Substitutions in a minibinder against a nuclear transport factor 2 family protein

The starting design is a helical minibinder of 67 residues, modelled with its second helix lying across a nuclear transport factor 2 family protein from Reichenbachiella sp. Both the structures and the binding outcomes described here come from computation, not measurement.

Target sequence: MNINEIAEKLAAYCREGNWSGAQEALYAENAVSLEPAGAPNERTEGLEAIKKKGEDFDKMIEKVHSVKISEPLVADRFFTLTTFMEADFIGMGKITMEEVCVYEVADGKIVKEQFFYTPAPQG

Starting design: STEEELNAIVERALEELMKKAGVEDDESLFDKFQNILFFYLRQNGYNITAEELKEKVREAFEKYMNQ

Folding the sequences together gives this model.
Amino acid sequence: MNINEIAEKLAAYCREGNWSGAQEALYAENAVSLEPAGAPNERTEGLEAIKKKGEDFDKMIEKVHSVKISEPLVADRFFTLTTFMEADFIGMGKITMEEVCVYEVADGKIVKEQFFYTPAPQG
Amino acid sequence: STEEELNAIVERALEELMKKAGVEDDESLFDKFQNILFFYLRQNGYNITAEELKEKVREAFEKYMNQ
């Protein structure tokens, strides 16, 4: 599967809310997930741990109001997209989240995901 | 916007998480919870570091388990 096909499939899975399906179909077993510096869990190693991270996120959602995923942009062995989510979270109420997501592809699989967002709210 | 308000938010959010997910020794679940709670707190004007929040979550968990 070439990188353009991987990027399109990832975006389609995410728009359907099927993160688990994307991870099962598109990720290498030894993939790495990175969060910004200063966040509580900056690095997660391995597909099993990445899937667990996604499952834990799902447990915190009470209600999804909106999910928007950009079209992917591909360059070399990398592709990027943006995500927007508005949802009610358990014990916290409504949160909006926006991230830039960068993915690295090797041997027909996603081997790294990296998320970018500001850990501190702006004023 | 006081320390007391911050502690109450953390304790309430943890209590709701524990009701939904049960009581388990699950580092991954707490890491994700802390990430989302950190974003919520900063988005709502609370000035806290990730390390400070981690300690508050740990303290809230101990309090929950000692009931």

On the binder's helix 2, F33, I36, L37, F39 and Y40 cover a hydrophobic patch formed by target F57, M60, F89, M92, I95 and M97. Helix 1 leans on target K59, M60, I90 and G91, and the loop between these helices pairs D26 with target K52. The starting design is the first reference. Each mutant is made from the current reference and replaces it only if predicted to be better. All substitutions are in the binder.

1. I36, on helix 2, sits against target F57, M60, F89 and M92. Is I36→V beneficial, detrimental or neutral? It is predicted to be neutral, so the reference stays. Valine keeps these neighbours and adds target M97, suggesting that a slightly smaller branched side chain serves the patch equally well.

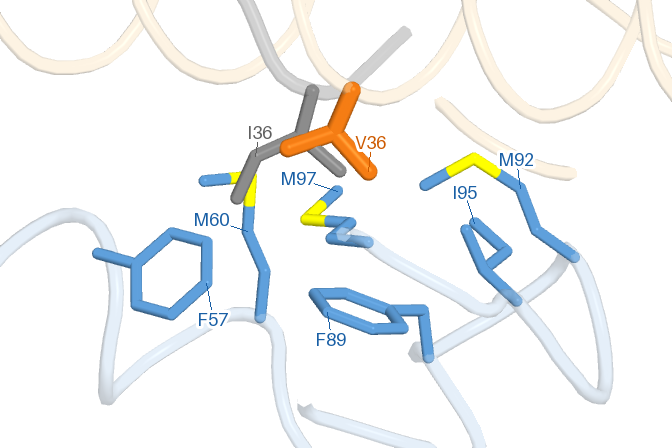
I36→V among target F57, M60, F89, M92 and M97, with the old side chain gray, the new one orange and target residues blue. In every panel, a dashed line is a polar contact in that particular model; the description keeps to bonds found in a majority of the models.

2. K20, on helix 1, hydrogen-bonds to the backbone of target K59 and I61 and rests on I90, while L41 on helix 2 has no consistent target partner. Do K20→S and L41→I improve, impair or maintain binding? They likely impair it, and neither is kept. The mutant has no reliable modelled placement. Serine may be too short to reach lysine's partners, though L41→I could also contribute.

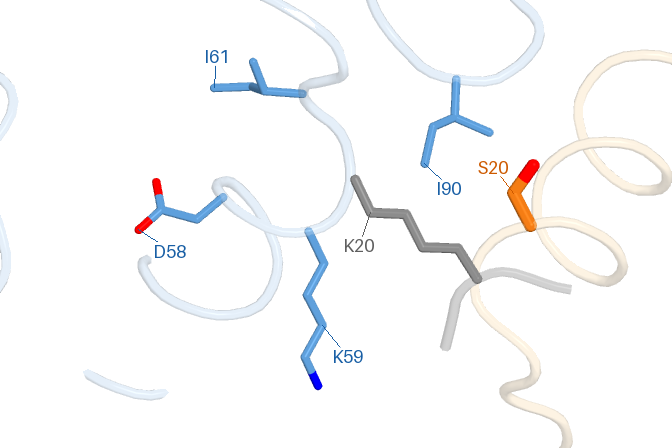
K20→S near target K59, I61 and I90.

3. R42, late in helix 2, lies against target A120 and P121. What verdict does R42→L earn? Neutral: predicted binding is flat, and the reference stands. Leucine still meets target A120, so the positive charge seems dispensable here.

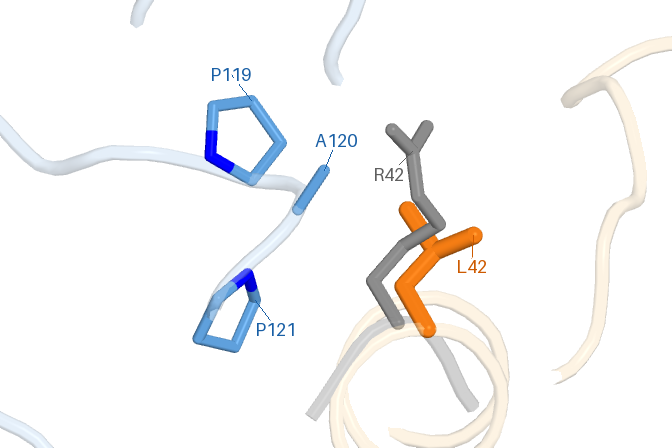
R42→L beside target P119, A120 and P121.

4. On helix 2, F33 touches target M60 and F38 makes no lasting target contact. Do F33→H and F38→L give a tighter or a looser binder? A far looser one is predicted, and it is discarded. No dependable arrangement of the complex emerges. A polar histidine may suit the methionine poorly, but the substitutions are not separated.

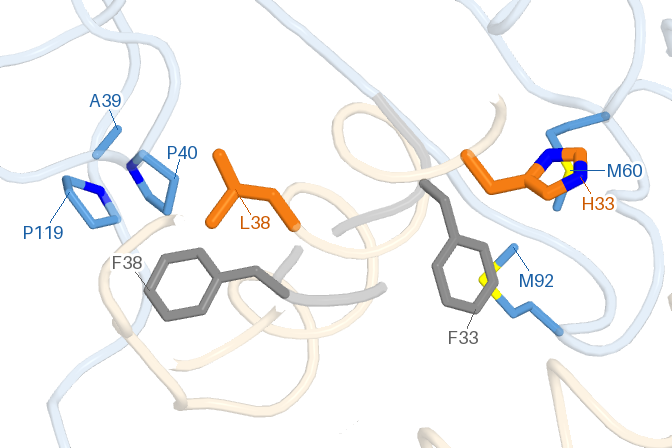
F33→H and F38→L with target P40, M60, M92 and P119.

5. Near opposite ends of helix 2, L29 rests on target D56 and Q43 hydrogen-bonds to target T96. How do L29→N and Q43→L affect complex formation? They are predicted to leave it about unchanged, and are not adopted. N29 hydrogen-bonds to target K52, while L43 only grazes target P119 and A120. The binder's D26 and S28 lose their bonds, but D31, K32 and Q34 form new ones with target N41 and E35, which may compensate.

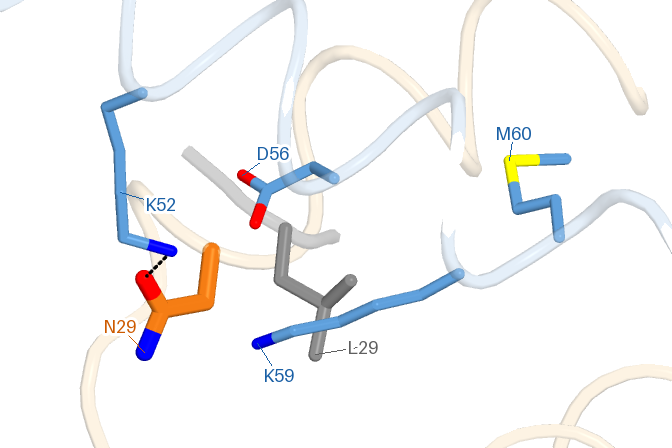
L29→N near target K52, D56, K59 and M60.

6. S28, early in helix 2, hydrogen-bonds to target D56. Is S28→A helpful, harmful or neutral? The prediction is neutral, so serine stays. Alanine cannot make that bond and hardly meets the aspartate, implying that the bond adds little.

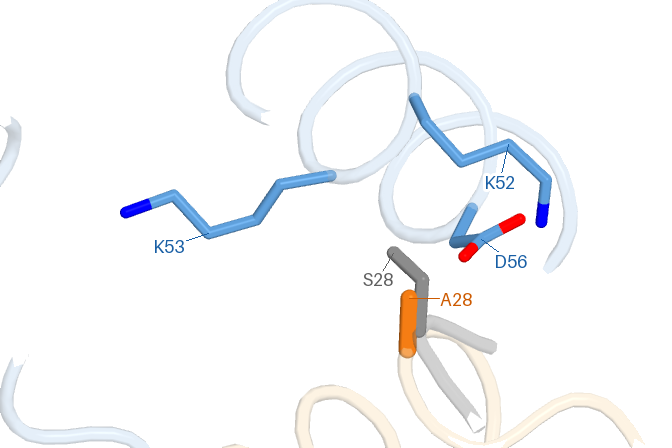
S28→A beside target K52, K53 and D56.

7. F38, midway along helix 2, has no steady partner on the target. Does F38→Q improve, impair or maintain binding? It likely improves it greatly, and this mutant becomes the reference. Glutamine lies against target P119 and hydrogen-bonds to the backbone of A120. The binder's N35 and F39 also engage target Y117, and T49 reaches target G123, although F39 leaves target I95. An amide can bond to exposed backbone as phenylalanine cannot, which probably helps secure the target's C-terminal tail.

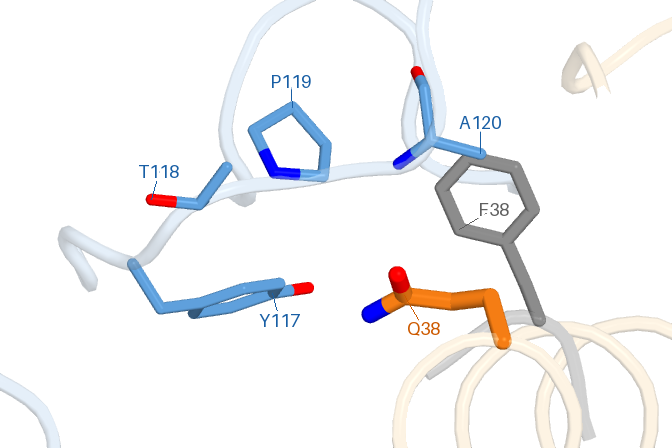
F38→Q alongside target Y117, T118, P119 and A120.

8. L29 now contacts target D56 and M60, with a backbone hydrogen bond to D56. What is the verdict on L29→K? Strongly unfavourable: predicted binding drops sharply, and leucine stays. The mutant finds no convincing position on the target. Although the aspartate might seem to invite a lysine, the charge would probably sit badly near target M60 and K59.

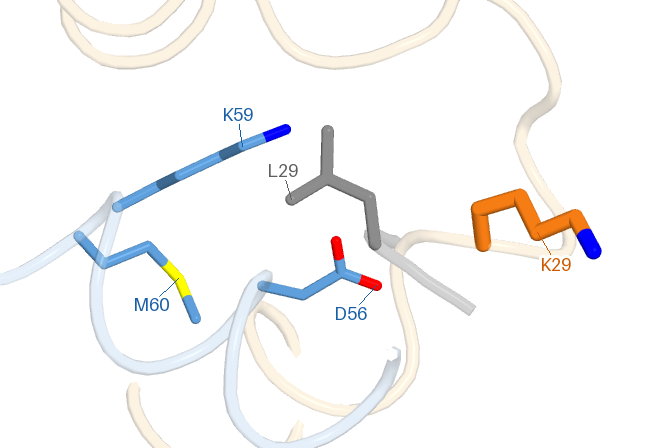
L29→K near target D56, K59 and M60.

9. A13 on helix 1 touches target G91, and D31 on helix 2 touches target P40 and N41. Is the mutant with A13→N and D31→E tighter or looser? It is predicted to be much looser, and is dropped. N13 only brushes target I90, G91 and M92, and E31 retains just P40. The binder's K20 loses its hold on target K59 and I61. A larger residue at 13 may push helix 1 away, though D31→E could share the blame.

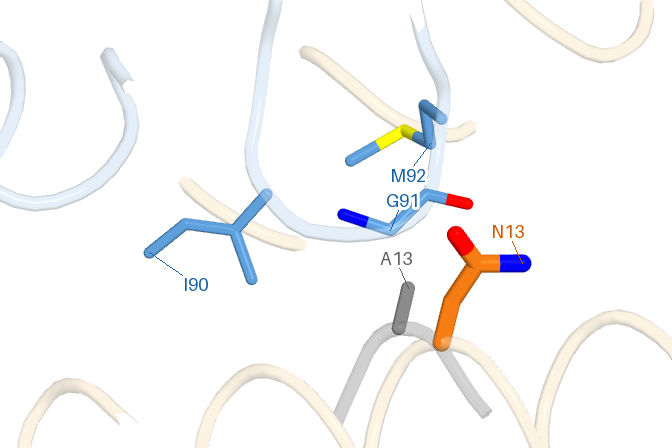
A13→N facing target I90, G91 and M92.

10. K20 bonds to the backbone of target K59 and I61, and E51 on helix 3 touches target G123. What do K20→E and E51→T do to complex formation? It is predicted to be strongly disfavoured, so the reference holds. No trustworthy bound model results. Glutamate cannot donate lysine's hydrogen bonds and would bring negative charge near target E62. This fits mutant 2, but both mutants carry a second substitution.

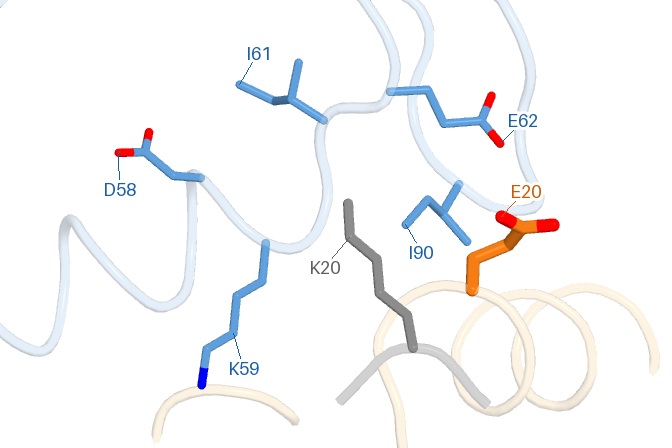
K20→E near target K59, I61, E62 and I90.

11. D31 lies against target P40 and N41. Does D31→N count as beneficial, detrimental or neutral? Neutral, by prediction, and it is not carried forward. Asparagine has a similar shape and keeps the same contacts, so the charge appears unimportant.

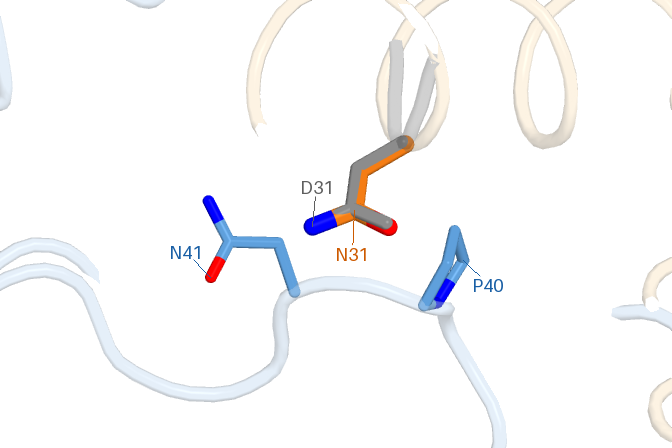
D31→N beside target P40 and N41.

12. F39 on helix 2 presses on target M97 and Y117, while I48 in the following loop skims target A120 and P121. Do F39→P and I48→A improve, impair or maintain binding? They likely impair it severely, and both are rejected. The binder's placement becomes uncertain. Proline removes the aromatic ring and probably disrupts the main binding helix, while trimming I48 may add to the damage.

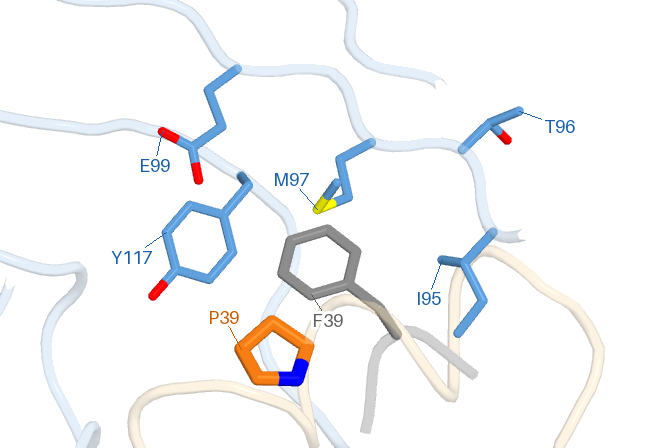
F39→P near target I95, M97 and Y117.

13. F39 meets target M97 and Y117, and R42 now rests on target T118. What verdict goes to F39→Y with R42→V? Unfavourable: predicted binding goes down, and the reference stays. Y39 has only a glancing contact with target T118, as does V42 with target P121, and the binder's D31 leaves target P40 and N41. The added hydroxyl may not fit phenylalanine's site, or valine may weaken the helix.

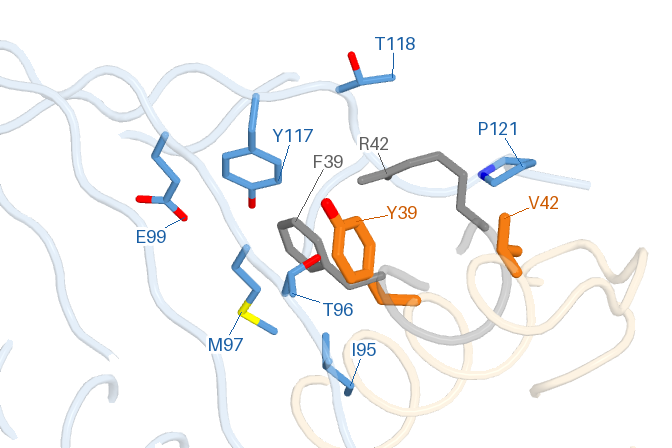
F39→Y and R42→V with target M97, Y117, T118 and P121.

14. L29 contacts target D56 and M60, and R42 contacts target T118. Do L29→N and R42→H make a tighter or a looser binder? The prediction is far looser, and neither is retained. The model settles on no credible complex. Because N29 was tolerated in mutant 5, the cause may be the histidine, or the rearrangement seen there may be unavailable in this background.

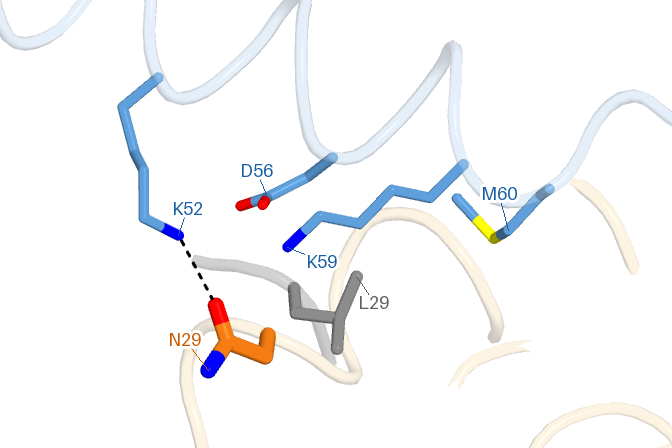
L29→N among target K52, D56, K59 and M60.

15. L29 touches target D56 and M60, while I36 meets target F57, M60, F89, M92 and M97. How do L29→F and I36→V affect complex formation? It is predicted to be favoured, and the pair enters the reference. F29 keeps leucine's contacts, and V36 gives up only target M60. On helix 1, E16 bonds to the backbone of target G91, L17 reaches target I90, and K20 trades its backbone bonds for a salt bridge with target E62. A larger and a smaller side chain may together settle the binder better. I36→V alone was neutral in an earlier background, but F29 is never tested alone.

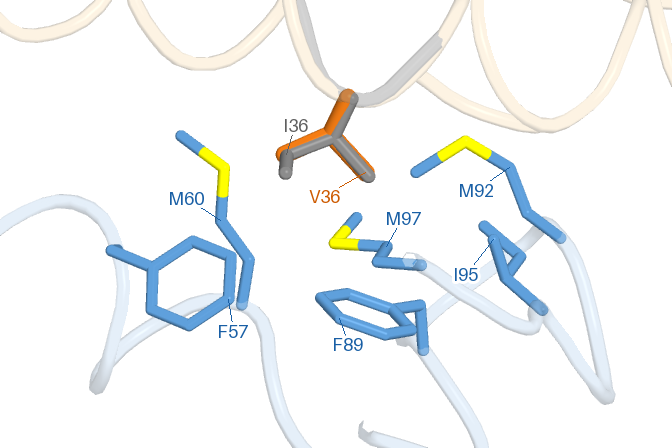
I36→V against target F57, M60, F89, M92 and M97.

16. S28 still hydrogen-bonds to target D56. Would S28→D be beneficial, detrimental or neutral? It is predicted to be neutral, leaving the reference as it is. Aspartate sits just within reach of target K52 and D56, and F29 loses its backbone bond to target D56. As with alanine, this edge position seems tolerant.

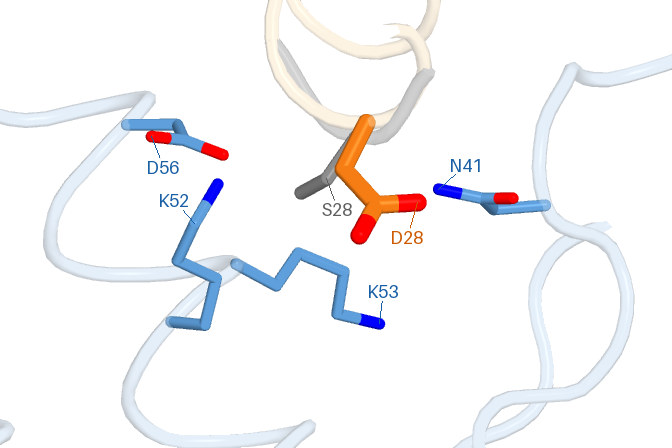
S28→D near target K52, K53 and D56.

17. N35, on helix 2, hydrogen-bonds to target Y117. Does N35→I improve, impair or maintain binding? It likely maintains it, and asparagine stays. Isoleucine nestles against target P40 and Y117, so nonpolar contact with these rings may make up for the lost bond.

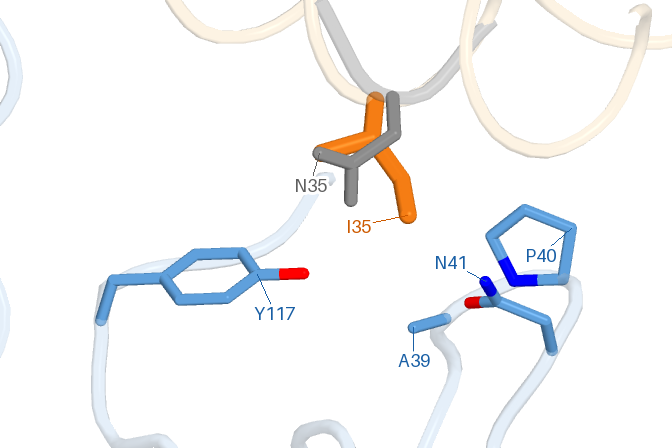
N35→I beside target P40, N41 and Y117.

18. A21 on helix 1 scarcely reaches target K59, and K32 on helix 2 lies along target K53, D56, F57 and M60. What is the verdict on A21→L with K32→Q? Favourable: predicted binding goes up, and this becomes the reference. L21 makes fuller contact with target K59, and Q32 keeps all its neighbours except target M60. Leucine may cover the lysine's hydrocarbon stem, and glutamine may ease repulsion from target K53, but their shares are unknown.

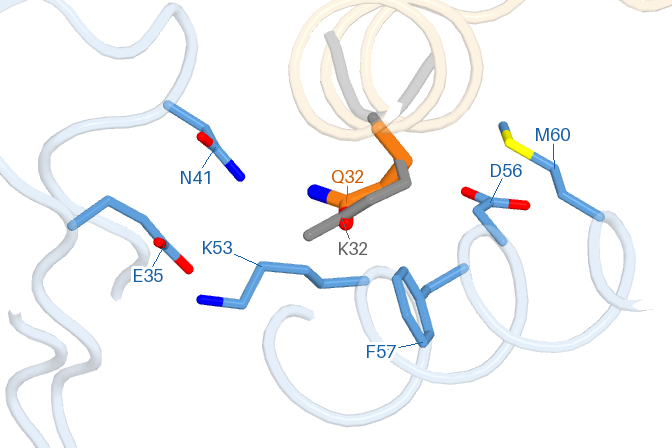
K32→Q with target K53, D56, F57 and M60.

19. D31 continues to touch target P40 and N41. In this background, is the D31→N mutant tighter or looser? Neither: its predicted affinity roughly matches the reference, which is kept. The contacts are the same, again suggesting that the charge matters little.

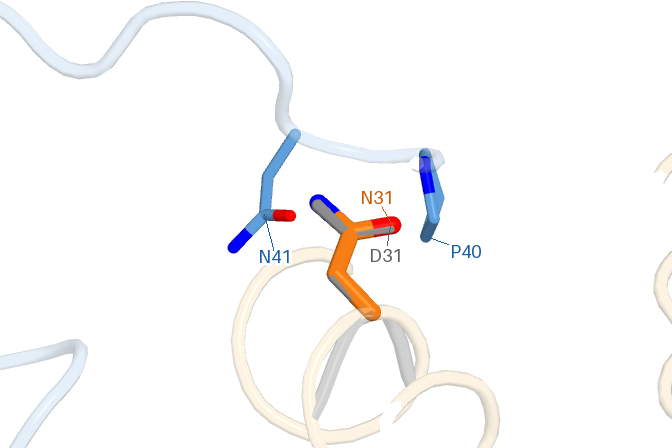
D31→N next to target P40 and N41.

The best design overall is mutant 18, which carries A21→L, L29→F, K32→Q, I36→V and F38→Q. It is predicted to bind far better than the starting design, and its interface is modelled with confidence.

Final design: STEEELNAIVERALEELMKKLGVEDDESFFDQFQNVLQFYLRQNGYNITAEELKEKVREAFEKYMNQ

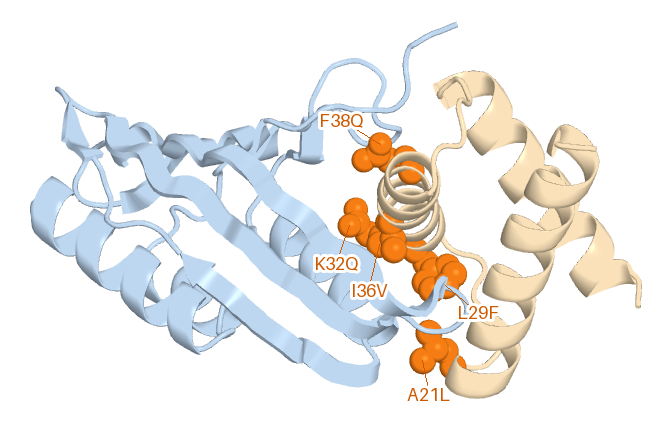
The whole final complex, with the target pale blue, the binder pale orange and the side chains that differ from the start as orange spheres.

The predictions favour a binder whose helix 2 covers the target's hydrophobic patch, from F57 and M60 to M92 and M97, with nonpolar side chains. These are phenylalanine at binder positions 29, 33 and 39 and valine or isoleucine at 36, flanked by L37 and Y40. The clearest gain from a single substitution comes from glutamine at 38, which bonds to the backbone of the target's tail. On helix 1, the favoured arrangement has a small residue at 13 against target G91 and lysine at 20 near target E62. Leucine at 21 is favoured together with a neutral glutamine at 32. Binder positions 28, 31 and 35 tolerate the single substitutions tried.

The predictions argue most directly against lysine at binder position 29. They also disfavour asparagine at 13, serine or glutamate at 20, histidine at 33, proline or tyrosine at 39, and valine or histidine at 42, though each of these appears only alongside another substitution.